An arginine, long and positively charged, stands on a helix among largely hydrophobic neighbours. It marks the site studied here on a gelsolin-like domain-containing protein from a Thorarchaeota archaeon. The binder is an antibody Fv. Nothing has been measured: all structures and binding outcomes are computational predictions.

Target: MARGFELLEDGTHPAVEVKKESLQSTKVFCVVDNSTHSVYLWKGSQSGMRKQLAGALAATEIRLECGERFKVQAIDQGEEPPGFLSLFEVETV

Starting binder: VH: EVQLVESGGGLVQPGGSLRLSCAASEFTFSKHFMSWVRQAPGKGLEWVSVILGPEVTFYADSVKGRFTISRDNSKNTLYLQMNSLRAEDTGVYYCARDPLRGEDYWGQGTLVTVSS VL: DIQMTQSPSSLSASVGDRVTITCQASQDVGNYLNWYQQKPGKAPKLLIFDATKLQTGVPSRFSASGSGTDFTFTISSLQPEDIATYYCHQDGSRTATFGQGTRLEIK

Predicted structure:
């Protein structure tokens, strides 16, 4: 599981645990990976432009809070890079 | 008050390229989405593209693959690189600011004419 | 892209009349529907955002309602300065789309 934020319709982005099953096509998430200094913006394929834009704004704000070394990386559903997917290869024990 | 000034329009042949610029002032440019919207002579408005950062861009289907939106936050400037231009790309191109509730400020526009 | 269809395409009305323009989206856009005014030779001006919310500085004679696919824009008492073309605009799908516009004239 990964530390993240879900973008809601009202523009808020509450913190959530992001699991692979959380990545539903209508949703947008921000996922922080401290090991690679990445803020991933994951965009569900059925999510609308307003939610995706709100997500982009939130990702930028999260990057600034994390530090200058962090970079925002936008991800379209179905085009996830292996580094992003590895965050959900869970060995919680 | 917000100011947006477009430039770079002109006459170009079909298949040609053109780069538009939009100089922004009187607001924190780096924190706002920026849009291009166009209007063919005597026609309605057509949304073209929006950007926040390099990895966060959206395009109308009619321009995807041919146009590239970009920005330089150190220069407070928005760009639109237009390649493989067609006659139907002719129009006034407006630069606009989007605070996630529609485009609230618009420039005066710059005319692009694609003609043999 | 989502198709946005405005009705009517043009209309004439007298000062003081109630004017109504409708907009229909080809797919559900929720509340993500905005209304713009464009006077001849000028850039568009945002009047209403998020289906019903009046932009700051816009007179209260302008209002709008609707959600999903069917939206209505109203001028309660037409004024001479309201001569313009009006556009609906959705930004709730993966792309943004304007309606074809409604040209409003004074009789």

Numbering is sequential along each chain, and binder residues are labelled heavy or light. The arginine is target Arg50, on a helix spanning Met49 to Thr60. Each candidate is compared with the parent, the best design so far.

## Light 50 and 92

Is any binding benefit predicted from light Asp50→Tyr with light Gly92→Arg?

Result: None; the pair is a predicted liability, and the parent stays. Asp50, in CDR-L2, forms a salt bridge with target Arg50, while Gly92, in CDR-L3, only grazes target residues 48 to 50. The candidate has no reliable pose, so neither substitution can be singled out.

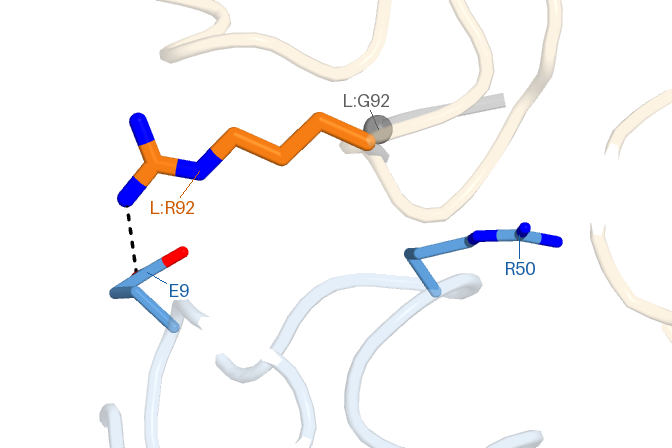
Light Gly92→Arg, with the old residue gray, the new one orange, and target Glu9 and Arg50 blue. These views use one predicted model apiece and draw its polar contacts as dashes; only those that persist from model to model count as bonds in the text.

## Heavy 56

Does heavy Val56→Ala gain or lose predicted affinity?

Result: Neither, so the parent stays. This CDR-H2 valine rests against target Ala56, whereas alanine only brushes that residue and Leu53. The valine's packing apparently contributes little.

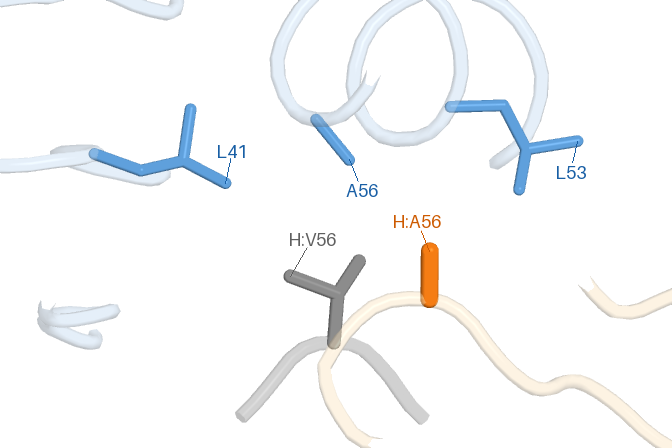
Heavy Val56→Ala near target Leu41, Leu53 and Ala56.

## Heavy 100 and light 94

Does predicted binding rise after heavy Leu100→Val with light Arg94→Asn?

Result: Yes, it rises, and both are carried forward. In CDR-H3, Leu100 packs against target Leu53 and Ala54 and hydrogen-bonds to Arg50 through its backbone; valine merely skims Arg50. In CDR-L3, old and new residues both graze target Gly48 and Met49, with asparagine also reaching Gln52. These contacts do not explain the gain, which belongs to the pair.

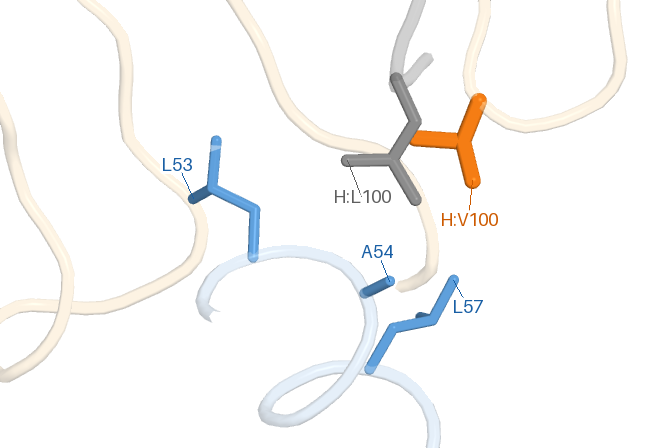
Heavy Leu100→Val near target Leu53, Ala54 and Leu57.

## Heavy 52

Is heavy Leu52→His predicted to make the better binder?

Result: No, it is predicted comparable, and leucine stays. Both side chains pack from CDR-H2 against target Ala56 and Leu57, suggesting that a more polar ring can cover this patch too. A new hydrogen bond from the heavy Glu55 backbone to target Lys43 brings no net advantage.

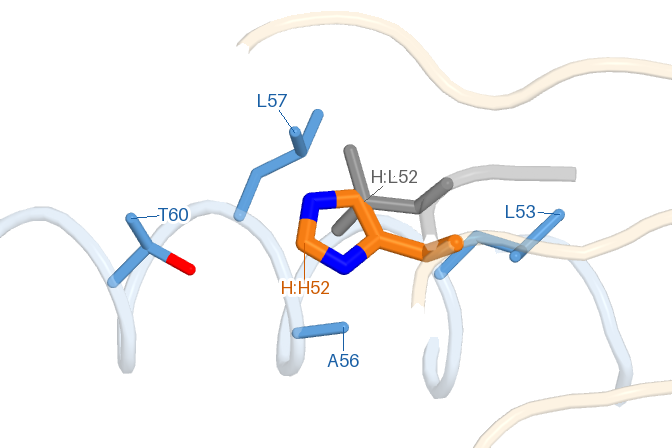
Heavy Leu52→His near target Leu53, Ala56, Leu57 and Thr60.

## Heavy 58 and light 91

How would predicted binding shift with heavy Phe58→Tyr and light Asp91→Asn?

Result: It would likely weaken sharply, so the parent stands. Phe58, in CDR-H2, lies against target Met49, Gln52 and Leu53. Asp91, in CDR-L3, holds target Arg50 through a salt bridge, packing and a bond between backbones. The lost charge or the added hydroxyl could be responsible, but the candidate gives no trustworthy pose to inspect.

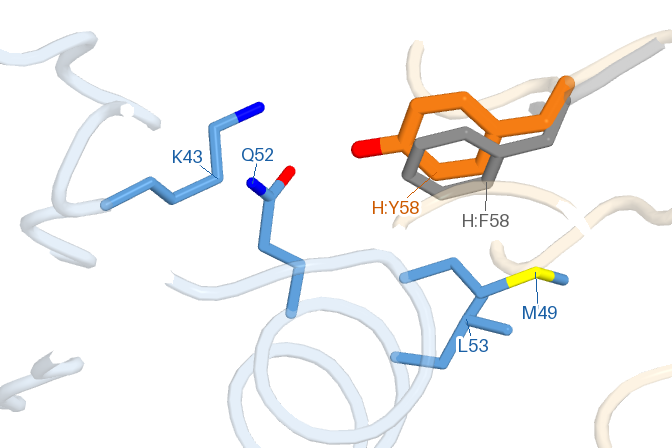
Heavy Phe58→Tyr, overlaid on the parent's pose, near target Lys43, Met49, Gln52 and Leu53.

## Heavy 31 and light 32

Which is expected to bind more strongly, the parent or a candidate with heavy Lys31→Asn and light Tyr32→Asn?

Result: The parent, by a wide predicted margin, and it is kept. Lys31, in CDR-H1, hardly meets target Leu57, whereas Tyr32, in CDR-L1, packs against target Glu9 and Arg50. Losing that broad ring is the likelier cause, though a paired change without a dependable pose cannot establish it.

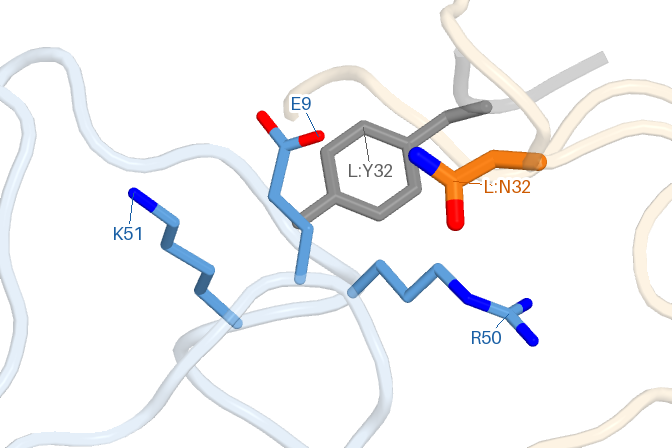
Light Tyr32→Asn near target Glu9, Arg50 and Lys51.

## Heavy 58

Does heavy Phe58→Leu offer any predicted benefit?

Result: Yes, a predicted benefit, and this becomes the parent. Leucine keeps the contact with target Met49 but gives up Gln52 and Leu53. Meanwhile, light Asn94 gains hydrogen bonds to target Gln52 and the backbone of Ser45 and Gly48. The smaller side chain may let these polar partners settle together.

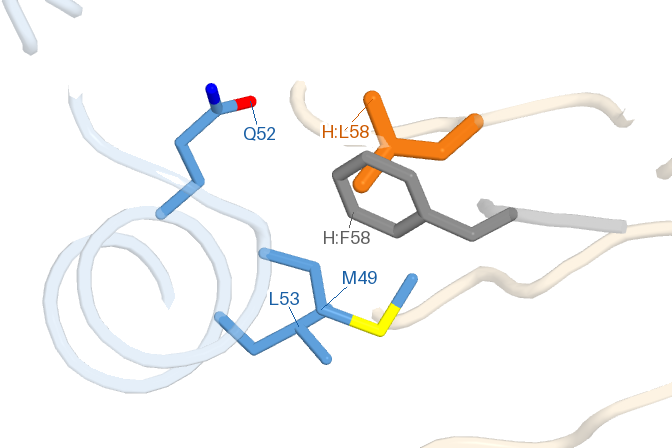
Heavy Phe58→Leu near target Met49, Gln52 and Leu53.

## Heavy 55

Is affinity predicted to go up or down with heavy Glu55→Lys?

Result: It goes down in the prediction, so glutamate stays. Its backbone bond from CDR-H2 to target Lys43 disappears, and lysine only skims target Val72 and Ala74. Heavy Val100 gains packing on target Leu53 without compensating. A positive charge may be unwelcome near Lys43 and these hydrophobic residues.

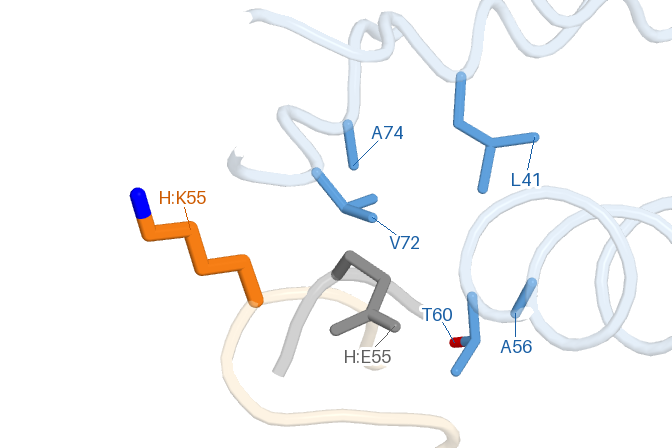
Heavy Glu55→Lys near target Leu41, Ala56, Thr60, Val72 and Ala74.

## Light 91

Does computed binding rise after light Asp91→Trp?

Result: No, it falls, and aspartate stays. Tryptophan still packs against target Met49 and Arg50 but cannot form the salt bridge. Heavy Glu55 and Val100 gain packing on target Val72 and Leu53, respectively, yet this seems a poor exchange for a charge pair.

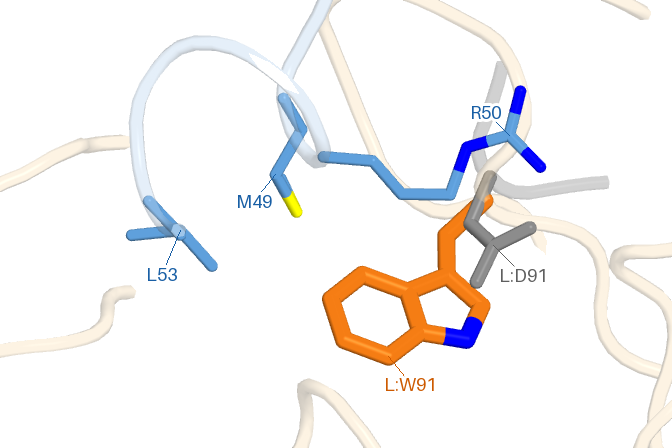
Light Asp91→Trp near target Met49, Arg50 and Leu53.

## Light 92

Is the light Gly92→Tyr candidate predicted to be the better binder?

Result: No, the two are predicted comparable, and glycine stays. Glycine grazes target Gly48, and tyrosine adds only a faint touch on Met49. The position seems to have room for a ring but little for it to grip.

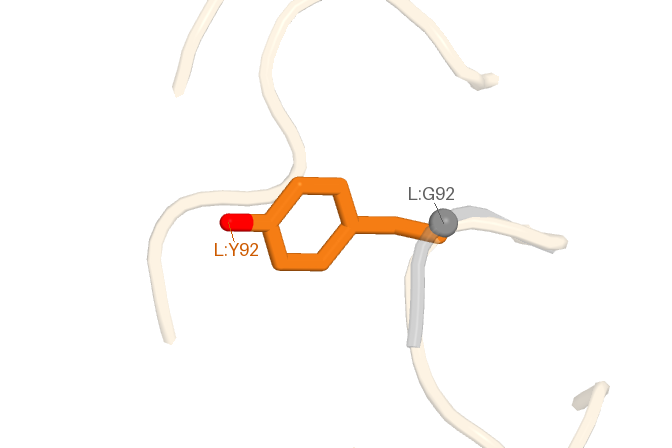
Light Gly92→Tyr, with no target residue near enough to draw.

## Heavy 56 again

How would predicted binding respond to heavy Val56→Ser?

Result: It would probably not change, and valine stays. Valine packs against target Gln52, Leu53 and Ala56; serine hydrogen-bonds to the Leu53 backbone and meets Leu57. The pose moves, giving heavy Phe33 and Val50 new packing, while light Tyr32 and Asp50 lose their hold on target Arg50. Gains and losses apparently balance.

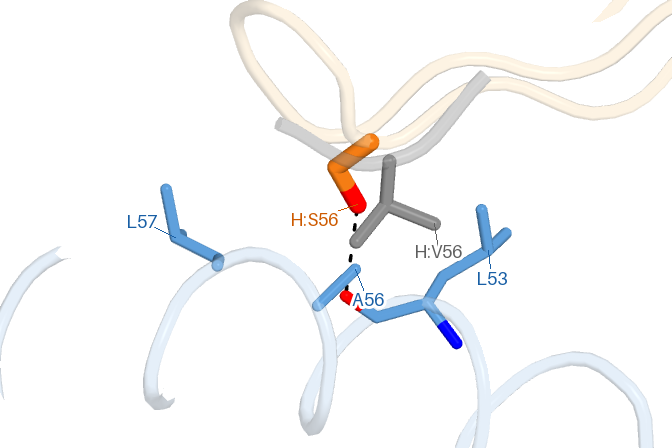
Heavy Val56→Ser near target Leu53, Ala56 and Leu57, with the parent overlaid on the new pose.

## Light 96

Which ranks higher in predicted binding, light Ala96→Met or the parent?

Result: The parent appears stronger and is kept. Both residues pack from CDR-L3 against target Met49, so the contacts leave the loss unexplained. The longer side chain may crowd a space that alanine already fills adequately.

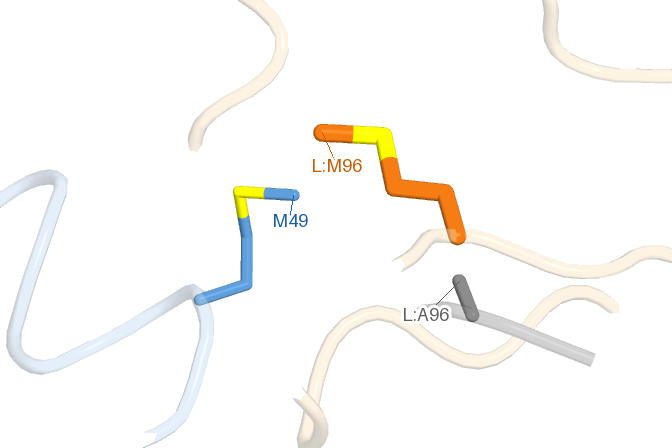
Light Ala96→Met beside target Met49.

## Light 94

Is there a predicted benefit from light Asn94→His?

Result: None; it is a predicted liability, and asparagine stays. Its hydrogen bonds to target Ser45, Gly48 and Gln52 give way to glancing contacts, although heavy Val50 gains packing on target Met49. Histidine can also hydrogen-bond, but its ring probably cannot match the small amide's geometry.

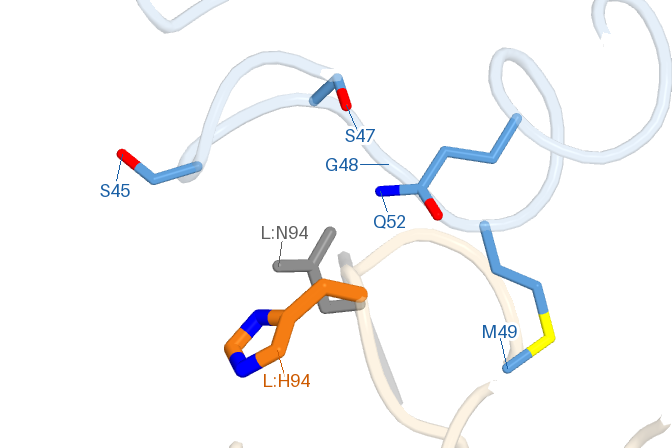
Light Asn94→His near target Ser45, Ser47, Gly48, Met49 and Gln52.

## Heavy 55 again

Does heavy Glu55→Tyr lose or gain predicted affinity?

Result: It gains, and becomes the parent. The backbone bond to target Lys43 gives way to packing on Thr60 and Val72. Heavy Val50 and Leu52 pick up target Met49 and Leu53, respectively, while light Ala96 leaves Met49. An uncharged ring seems to cover this largely nonpolar patch better than glutamate or lysine.

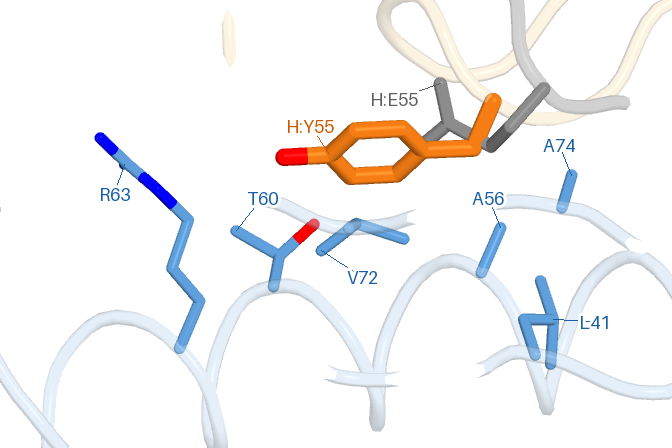
Heavy Glu55→Tyr near target Leu41, Ala56, Thr60, Arg63, Val72 and Ala74.

## Heavy 54

Does modelled binding rise after heavy Pro54→Ser?

Result: No, it stays flat, and the parent is kept. Neither residue makes steady contact with the target from this CDR-H2 position. Heavy Val50 loses its packing on target Met49 at no evident cost.

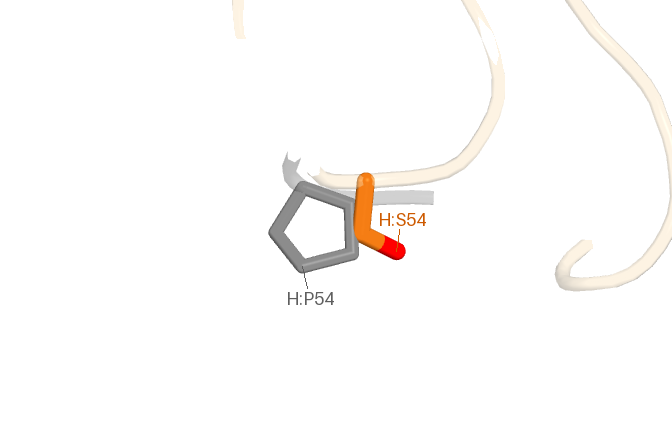
Heavy Pro54→Ser, with no target residue close enough to show.

## Heavy 52 and light 91

Is heavy Leu52→Pro with light Asp91→Ser predicted to bind better?

Result: No, it is predicted worse, so the parent stands. Proline keeps target Leu53 and Ala56 but loses Leu57, and serine reduces the salt bridge with target Arg50 to a hydrogen bond. Heavy Val100 gains a backbone bond to Arg50, while heavy Val50 leaves target Met49. The missing charge fits the tryptophan result, but proline could also contribute.

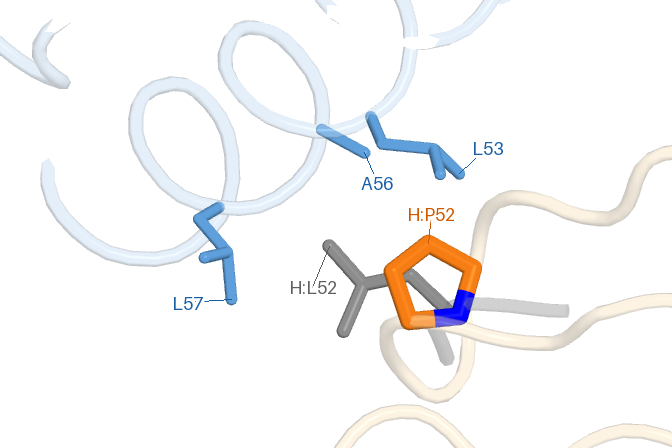
Heavy Leu52→Pro near target Leu53, Ala56 and Leu57.

## Heavy 33 and 54

How would predicted binding shift if the binder took on heavy Phe33→Ala and heavy Pro54→Ser?

Result: It would probably strengthen, and both are carried forward. Alanine keeps the CDR-H1 contact with target Leu53, and position 54 still has no steady partner. Heavy Tyr55 reaches target Ala74, and heavy Val100 gains Leu53 packing and a backbone bond to Arg50, though light Tyr32 loses a bond to target Glu9. Since serine alone was neutral, removing the ring likely drives the gain, perhaps by letting neighbouring loops approach the helix.

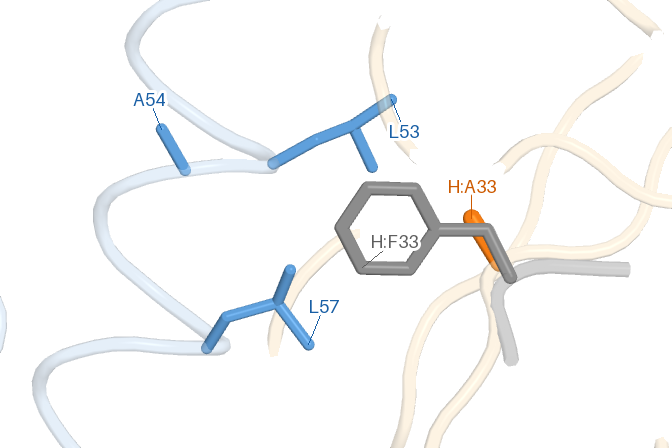
Heavy Phe33→Ala near target Leu53, Ala54 and Leu57.

## Light 50

Which is expected to bind more strongly, light Asp50→Asn or the parent?

Result: The candidate appears stronger and is adopted. Asparagine gives up the salt bridge with target Arg50 and only brushes Glu9, but heavy Asp98 now pairs with Arg50, and heavy Arg101 packs against target Leu57. Heavy Ala33 loses its packing, heavy Val100 its backbone bond, and light Tyr32 a bond to the Glu9 backbone. Removing a negative charge near Glu9 may help when another aspartate can take over the arginine.

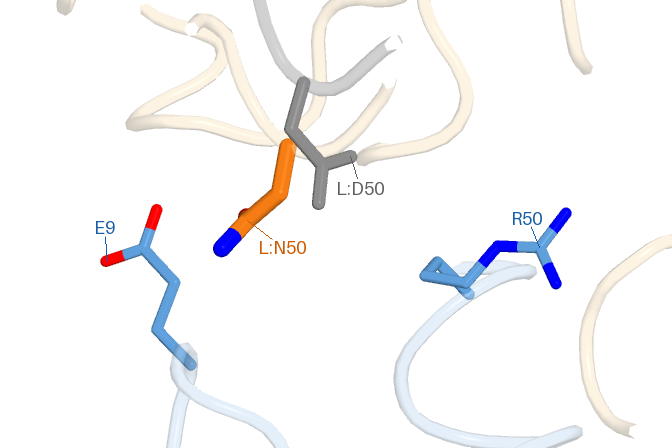
Light Asp50→Asn near target Glu9 and Arg50.

## What the target wants

The best design carries heavy Phe33→Ala, Pro54→Ser, Glu55→Tyr, Phe58→Leu and Leu100→Val, plus light Asp50→Asn and Arg94→Asn. It is predicted to bind far better than the starting design, with a confidently modelled interface.

Final binder: VH: EVQLVESGGGLVQPGGSLRLSCAASEFTFSKHAMSWVRQAPGKGLEWVSVILGSYVTLYADSVKGRFTISRDNSKNTLYLQMNSLRAEDTGVYYCARDPVRGEDYWGQGTLVTVSS VL: DIQMTQSPSSLSASVGDRVTITCQASQDVGNYLNWYQQKPGKAPKLLIFNATKLQTGVPSRFSASGSGTDFTFTISSLQPEDIATYYCHQDGSNTATFGQGTRLEIK

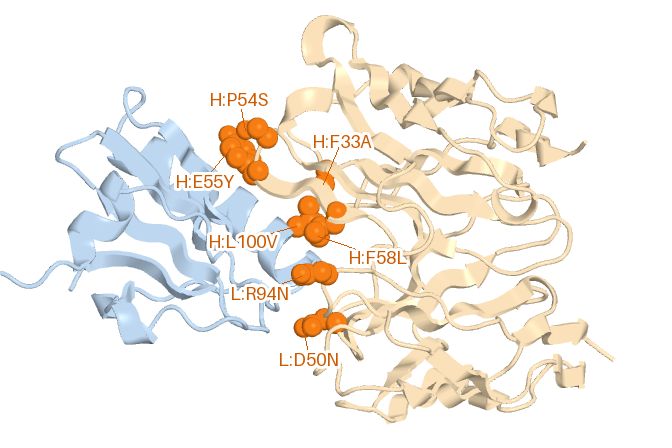
The final complex, with the target pale blue, the binder pale orange, and side chains that differ from the start as orange spheres.

At target Arg50, the predictions favor acidic partners at light 91 and heavy 98, with light Tyr32 packed alongside and neutral asparagine at light 50. Every candidate that replaces light Asp91 fares worse, though only tryptophan is tested alone. The target loop at Ser45 and Gly48, together with Gln52, suits the small amide of light Asn94.

Along the helix, the predictions favor modest hydrophobic side chains. Heavy Leu58 and light Ala96 join heavy Trp47 and Val50 around target Met49, while heavy Leu52 and Val100 cover Leu53 and its neighbours. A ring pays off at heavy 55, where tyrosine reaches target Thr60, Val72 and Ala74. Heavy 54, heavy 56 and light 92 tolerate the single substitutions tried.

The predictions argue against lysine at heavy 55, histidine at light 94, methionine at light 96, and phenylalanine at heavy 58 and probably heavy 33. On this surface, a smaller side chain often seems to help by letting its neighbours make better contacts.